User: A phenylalanine on a helix of my target, a THUMP domain-containing protein from the Bacteroidota/Chlorobiota group, sits among side chains from two helices of a 71-residue minibinder.

Target: MQSQSLFTRMTGKNVLMSFTGPFDTEVLSIFGKNIENSISQNKKLNKTIFKVFIELAQNVSYYSLEKEMTKKGEKAGVGTFIIQDFNDYYYFVLGNPIDERHEAILRDKCSRINSYDRDGLRAYKRELRKLPPGERGTGNIGLVQAALVSRNPLDYTFIEINDSQSFYIVAVKINKD

Starting binder: HLKTDLSFEQRDKVLALIFFMTGGFNQKVLDAARKFHNGEISPDELLERLRGISPSLQYTVDLARKVLENF

How are mutations in this binder judged?

Reply: Each trial is compared with the best design so far. All structures and binding effects are computed by a model, not measured.

User: The first trial combines L15I and L17R in helix 1, where the leucines touch the target's Phe7 and Phe167, respectively. What is that likely to do to binding?

Reply: Likely diminish it greatly. No reliable bound arrangement emerges. A charge beside the target's Phe167 may be costly, as may a β-branched residue within the helix, but their effects aren't separated.

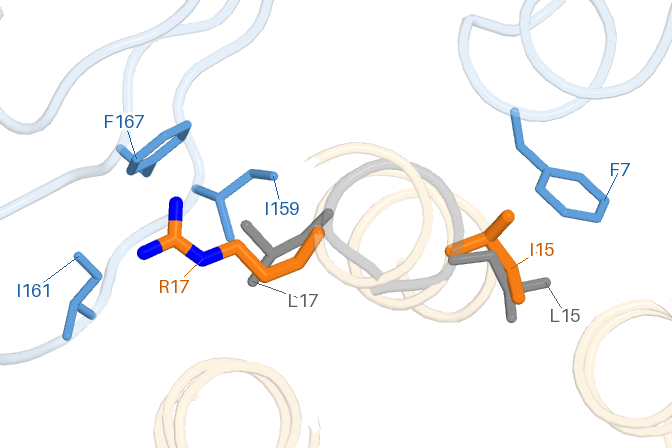
L17R and L15I laid onto the earlier pose, with old side chains gray, new ones orange, and target Phe7, Ile159, Ile161 and Phe167 blue. Only one of the repeated predictions is pictured each time, with dashes for its possible hydrogen bonds; the discussion ignores those that don't recur across predictions.

User: The binder's loop residue Phe25 rests on target Val15, and its His37, in helix 2, on target Phe7. Do F25W and H37M leave binding intact?

Reply: Yes, predicted binding is essentially untouched, so the starting design stays. The tryptophan shifts to the target's Gly12 and Lys13 while the methionine keeps the Phe7 contact, apparently an even trade.

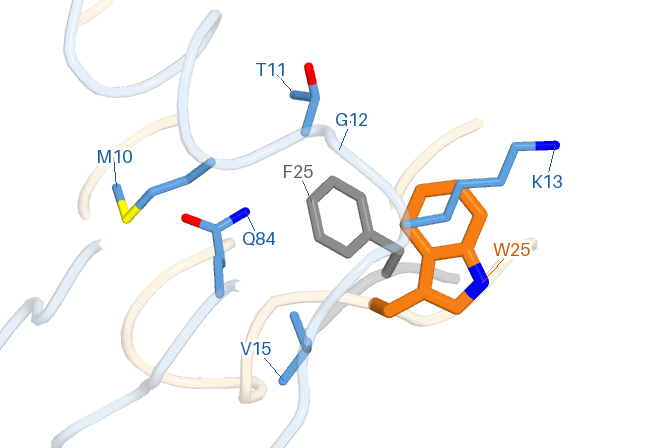
F25W near target Gly12, Lys13 and Val15.

User: Binder Asp12 hydrogen-bonds to the target's Ser5 and Phe7 backbone, and binder Leu17 meets target Phe167. Does affinity survive D12N with L17E?

Reply: No, predicted affinity drops sharply, and the binder can't be placed with confidence. Both trials that put a charge at position 17 fare badly, suggesting it needs a nonpolar residue, though asparagine could also weaken the hydrogen bonds at 12.

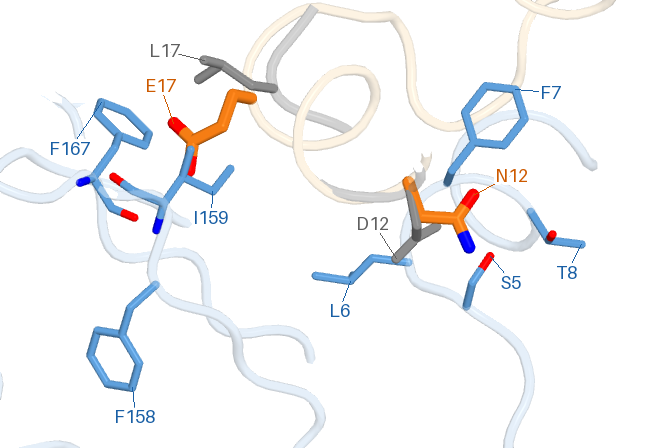
D12N and L17E laid onto the earlier pose, near target Ser5, Phe7 and Phe167.

User: Binder Leu15 touches target Phe7, and Asn70, in binder helix 4, hydrogen-bonds to target Glu160. Should I prioritize L15A with N70R?

Reply: Yes, predicted binding rises, and both carry forward. The arginine lies along the target's Glu160 through Asp163, forming salt bridges with those acidic residues. Target Phe7 still touches the smaller alanine and now meets the binder's Ala16, Leu30 and Arg34 too. Charge pairing, closer packing or both could explain the gain.

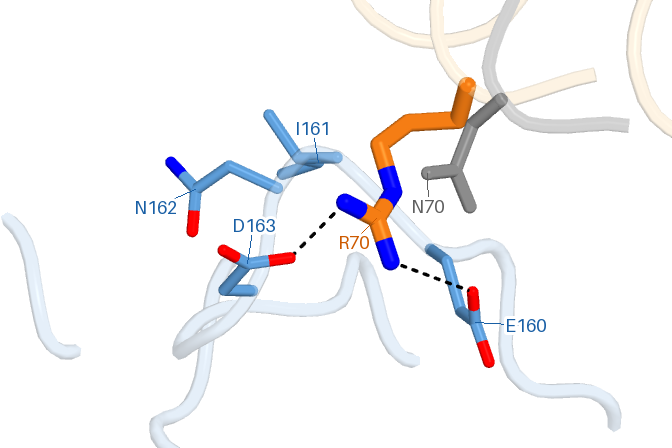
N70R beside target Glu160, Ile161, Asn162 and Asp163.

User: Binder Leu17 now contacts target Ile159 and Phe167, while Gly23, in the binder's loop, grazes target Val15, Ser18 and Ile82. Would L17V with G23N count as affinity-maturing?

Reply: No, the pair erodes predicted affinity. The valine keeps target Ile159 but loses Phe167, and the asparagine only brushes the nearby strands. Shortening residue 17 plausibly costs packing that the asparagine doesn't replace.

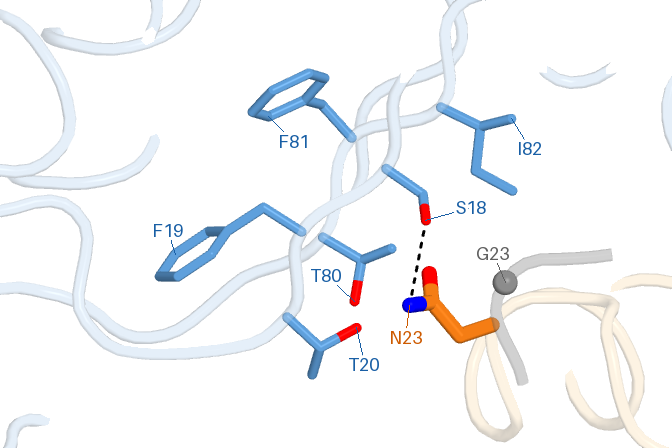
G23N near target Ser18, Thr20, Thr80 and Ile82.

User: In the best design so far, His37 hydrogen-bonds to the target's Ser5 and leans on its Phe7. What is H37V likely to do to binding?

Reply: Likely nothing, so histidine stays. The valine still meets target Phe7, as binder Asp12 now does, while binder Arg70 loses its packing against target Asp163. The histidine's hydrogen bond appears dispensable.

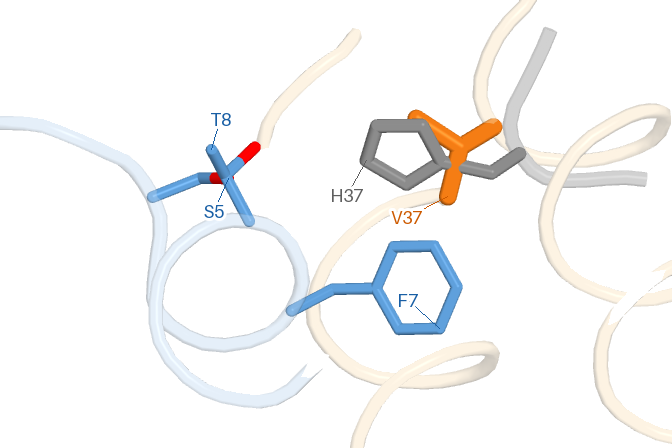
H37V beside target Ser5, Phe7 and Thr8.

User: Phe8, in binder helix 1, touches target Ser5, and Ala33, in binder helix 2, touches target Phe7. Do F8L and A33E leave binding intact?

Reply: Yes, modelled binding holds about level, and neither is kept. The leucine has no steady partner, while the glutamate stays against target Phe7. Other changes may cancel out: for instance, binder Tyr59 gains a hydrogen bond to target Glu66 as binder Lys13 loses its bond to the target's Phe158 backbone.

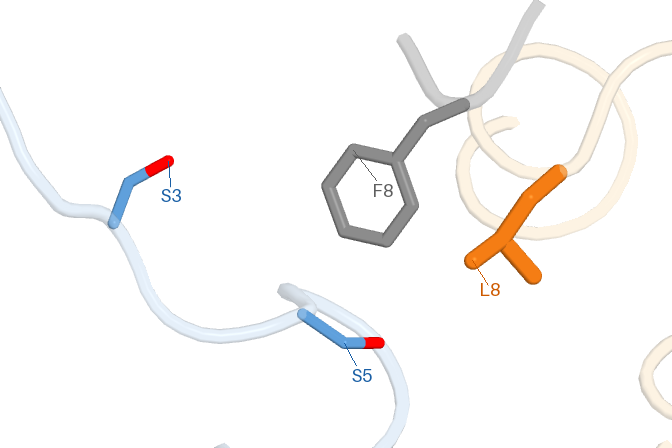
F8L near target Ser3 and Ser5.

User: Binder Gly23 only skims target Val15, Ser18 and Ile82. Does G23E leave affinity where it is?

Reply: No, predicted affinity actually increases, and G23E is kept. The glutamate hydrogen-bonds to the target's Ser18 and Thr20 and lies against its Ser18 and Phe19. Those strand hydroxyls probably suit a carboxylate with enough reach to meet them.

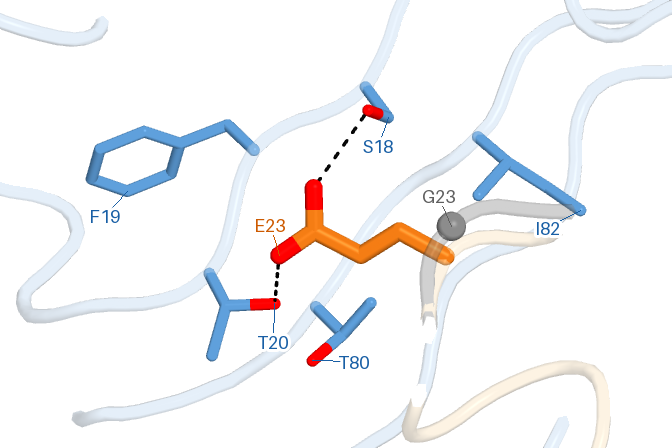
G23E beside target Ser18, Phe19 and Thr20.

User: Its neighbor in the binder's loop, Gly24, has marginal contact with target Val15. Should I prioritize G24W?

Reply: No, deprioritize it; predicted binding falls steeply. The tryptophan settles on target Val15 and Ser18, but binder Glu23 loses its hydrogen bonds to target Ser18 and Thr20. The bulky ring seems to displace something more valuable than it adds.

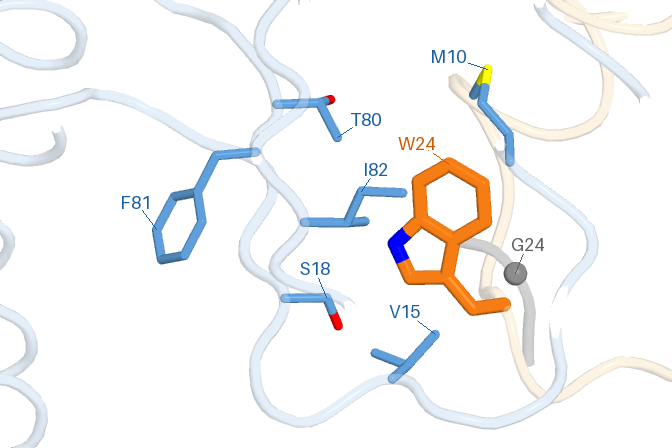
G24W near target Val15, Ser18 and Ile82.

User: Binder Phe25 rests on target Val15. Would F25Q be an affinity-maturing mutation?

Reply: Yes, it is predicted to mature affinity, and it joins the best design so far. The glutamine keeps that contact and adds a hydrogen bond to target Ser18. This spot seems to reward a polar tip more than aromatic bulk, which fits the flat result of the trial containing F25W.

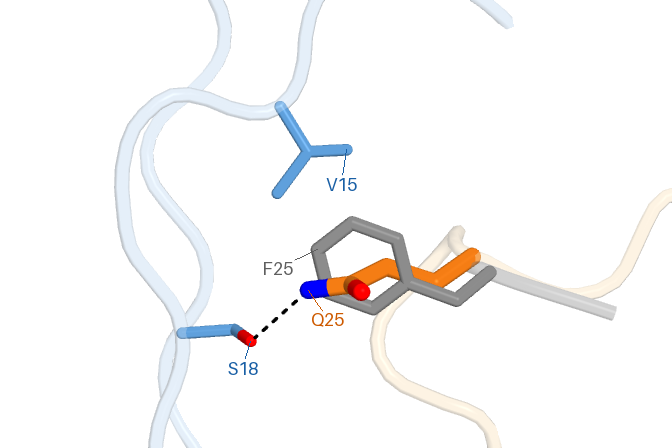
F25Q beside target Val15 and Ser18.

User: Phe20, in binder helix 1, nestles among the target's Met10, Thr80, Val93, Leu94, Gly95, Phe167 and Ile169. What is F20R likely to do to binding?

Reply: Likely diminish it severely. The prediction yields no dependable complex. The pocket is largely hydrophobic, so arginine would presumably shed its water without finding an opposite charge to compensate.

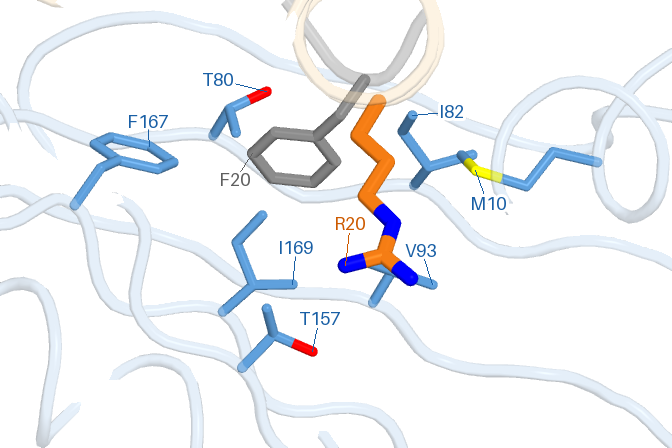
F20R with target Met10, Val93, Phe167 and Ile169.

User: Binder Glu23 hydrogen-bonds to target Ser18 and Thr20, and binder Gln25 engages target Val15 and Ser18. Do E23D and Q25K leave binding intact?

Reply: No, they badly impair predicted binding. The aspartate touches target Ser18 but makes neither hydrogen bond, while the lysine bonds to that serine but leaves target Val15. Binder Arg70 also loses packing against target Asp163. Aspartate may simply be too short, though the lysine could share the blame.

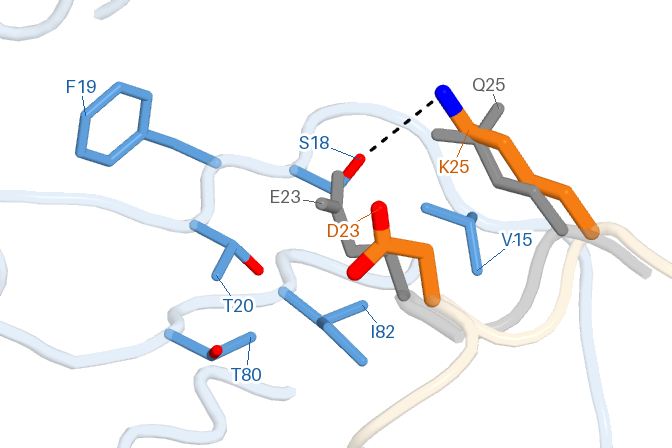
E23D and Q25K near target Val15, Ser18 and Thr20.

User: Binder Phe20 fills that hydrophobic pocket, while Tyr59, in binder helix 4, hardly reaches target Glu66. Do F20V and Y59N leave affinity unchanged?

Reply: No, computed affinity increases, and both carry forward. The valine keeps only target Thr80, Phe167 and Ile169, and the asparagine has no stable contact. Binder Ala16 now reaches target Met10, and binder Phe19 reaches target Ile82 and Gln84, although the binder's Leu17 and Leu30 lose some contacts. A smaller nonpolar residue may let helix 1 seat differently, but neither mutation is tested alone.

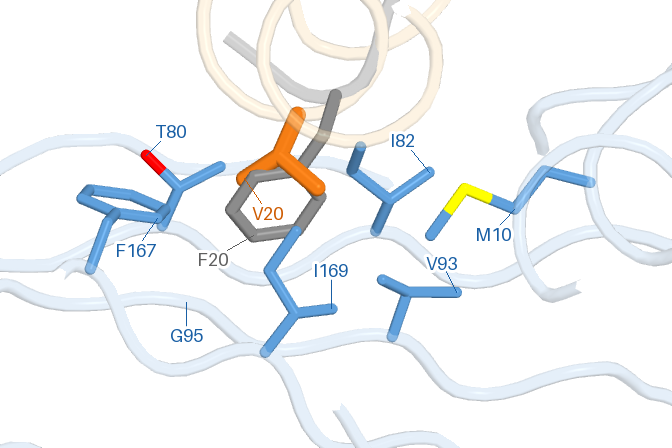
F20V with target Met10, Thr80, Phe167 and Ile169.

User: Binder Ala33 sits against target Phe7. Should I prioritize A33P?

Reply: There is no particular reason to; predicted binding is about the same, and alanine stays. The proline only grazes that ring, while binder Gln27 gains a hydrogen bond to the target's Gly12 backbone. Proline often strains a helix, and the new bond might offset any such cost.

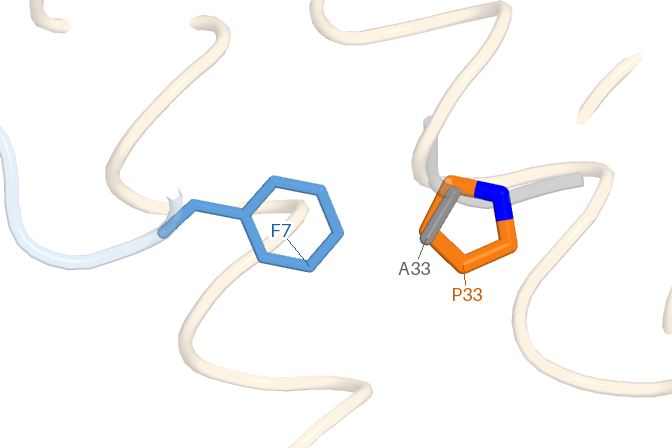
A33P beside target Phe7.

User: Binder Lys13 hydrogen-bonds to the target's Phe158 backbone and touches its Ile159, while binder Glu23 bonds to target Ser18 and Thr20. Would K13L with E23K mature affinity?

Reply: No, expected affinity erodes. The leucine lies against target Thr157 and Ile159, and the new lysine against target Ser18 and Phe19, but neither forms hydrogen bonds there. Binder Arg70 also loses packing against target Asp163. The missing hydrogen bonds are a likely cause, with each position's share unknown.

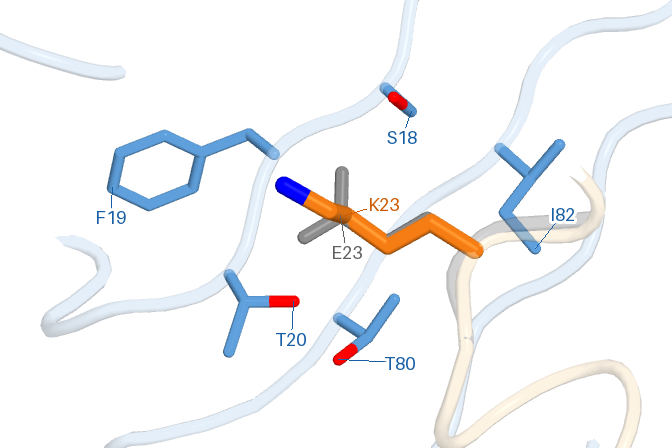
E23K near target Ser18, Phe19 and Thr20.

User: A33G removes the binder's methyl group next to target Phe7. What is that likely to do to binding?

Reply: Likely nothing, and it isn't kept. The glycine makes only faint contact with the ring. Together with the glutamate and proline variants, this suggests that position 33 contributes little.

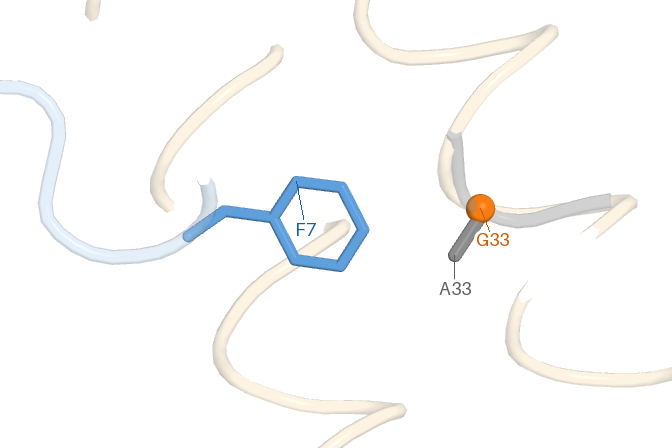
A33G beside target Phe7.

User: Binder His37 also borders target Phe7. Does H37W leave binding intact?

Reply: Yes, predicted binding is essentially untouched, so histidine remains. The tryptophan spreads across the target's Gln2, Ser5, Phe7 and Thr8. The contacts don't explain why that wider footprint brings no gain.

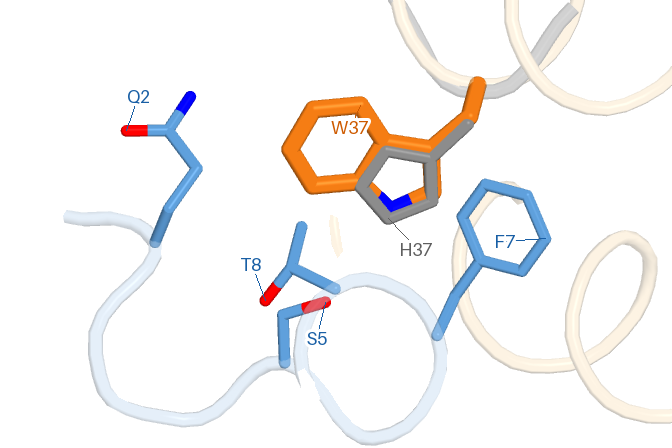
H37W with target Gln2, Ser5, Phe7 and Thr8.

User: Which design comes out best overall?

Reply: The one carrying L15A, F20V, G23E, F25Q, Y59N and N70R. It ranks far above the start in the predictions, and its interface is modelled with confidence.

Its sequence: HLKTDLSFEQRDKVAALIFVMTEGQNQKVLDAARKFHNGEISPDELLERLRGISPSLQNTVDLARKVLERF

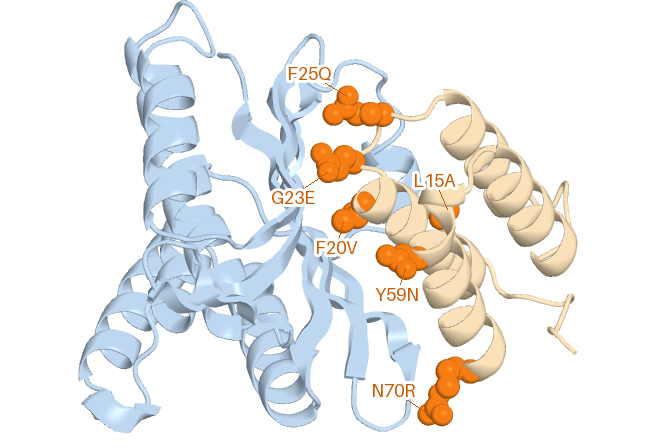
The whole final complex, with the target pale blue, the binder pale orange, and side chains that differ from the start as orange spheres.

User: What does this target want from a binder?

Reply: The predictions favor a nonpolar face on helix 1. The binder's Ala15, Ala16 and Phe19 cover the target helix around Phe7, while the binder's Leu17, Val20 and Met21 gather around target Phe167. Beside that face, binder Asp12 and Lys13 supply hydrogen bonds to the target's backbone.

In the binder's loop, they favor glutamate at 23 for target Ser18 and Thr20, glycine over tryptophan at 24, and glutamine at 25 for target Val15 and Ser18. On binder helix 4, Leu63, Lys66 and Val67 cover target Ile161, and arginine at 70 pairs with target Glu160 and Asp163.

They disfavor arginine at binder position 20 and, judging only from paired mutations, charged or shorter residues at 17 and replacements that lose the hydrogen bonds at 23. Binder positions 8, 33 and 37 tolerate the mutations tried, without any predicted gain.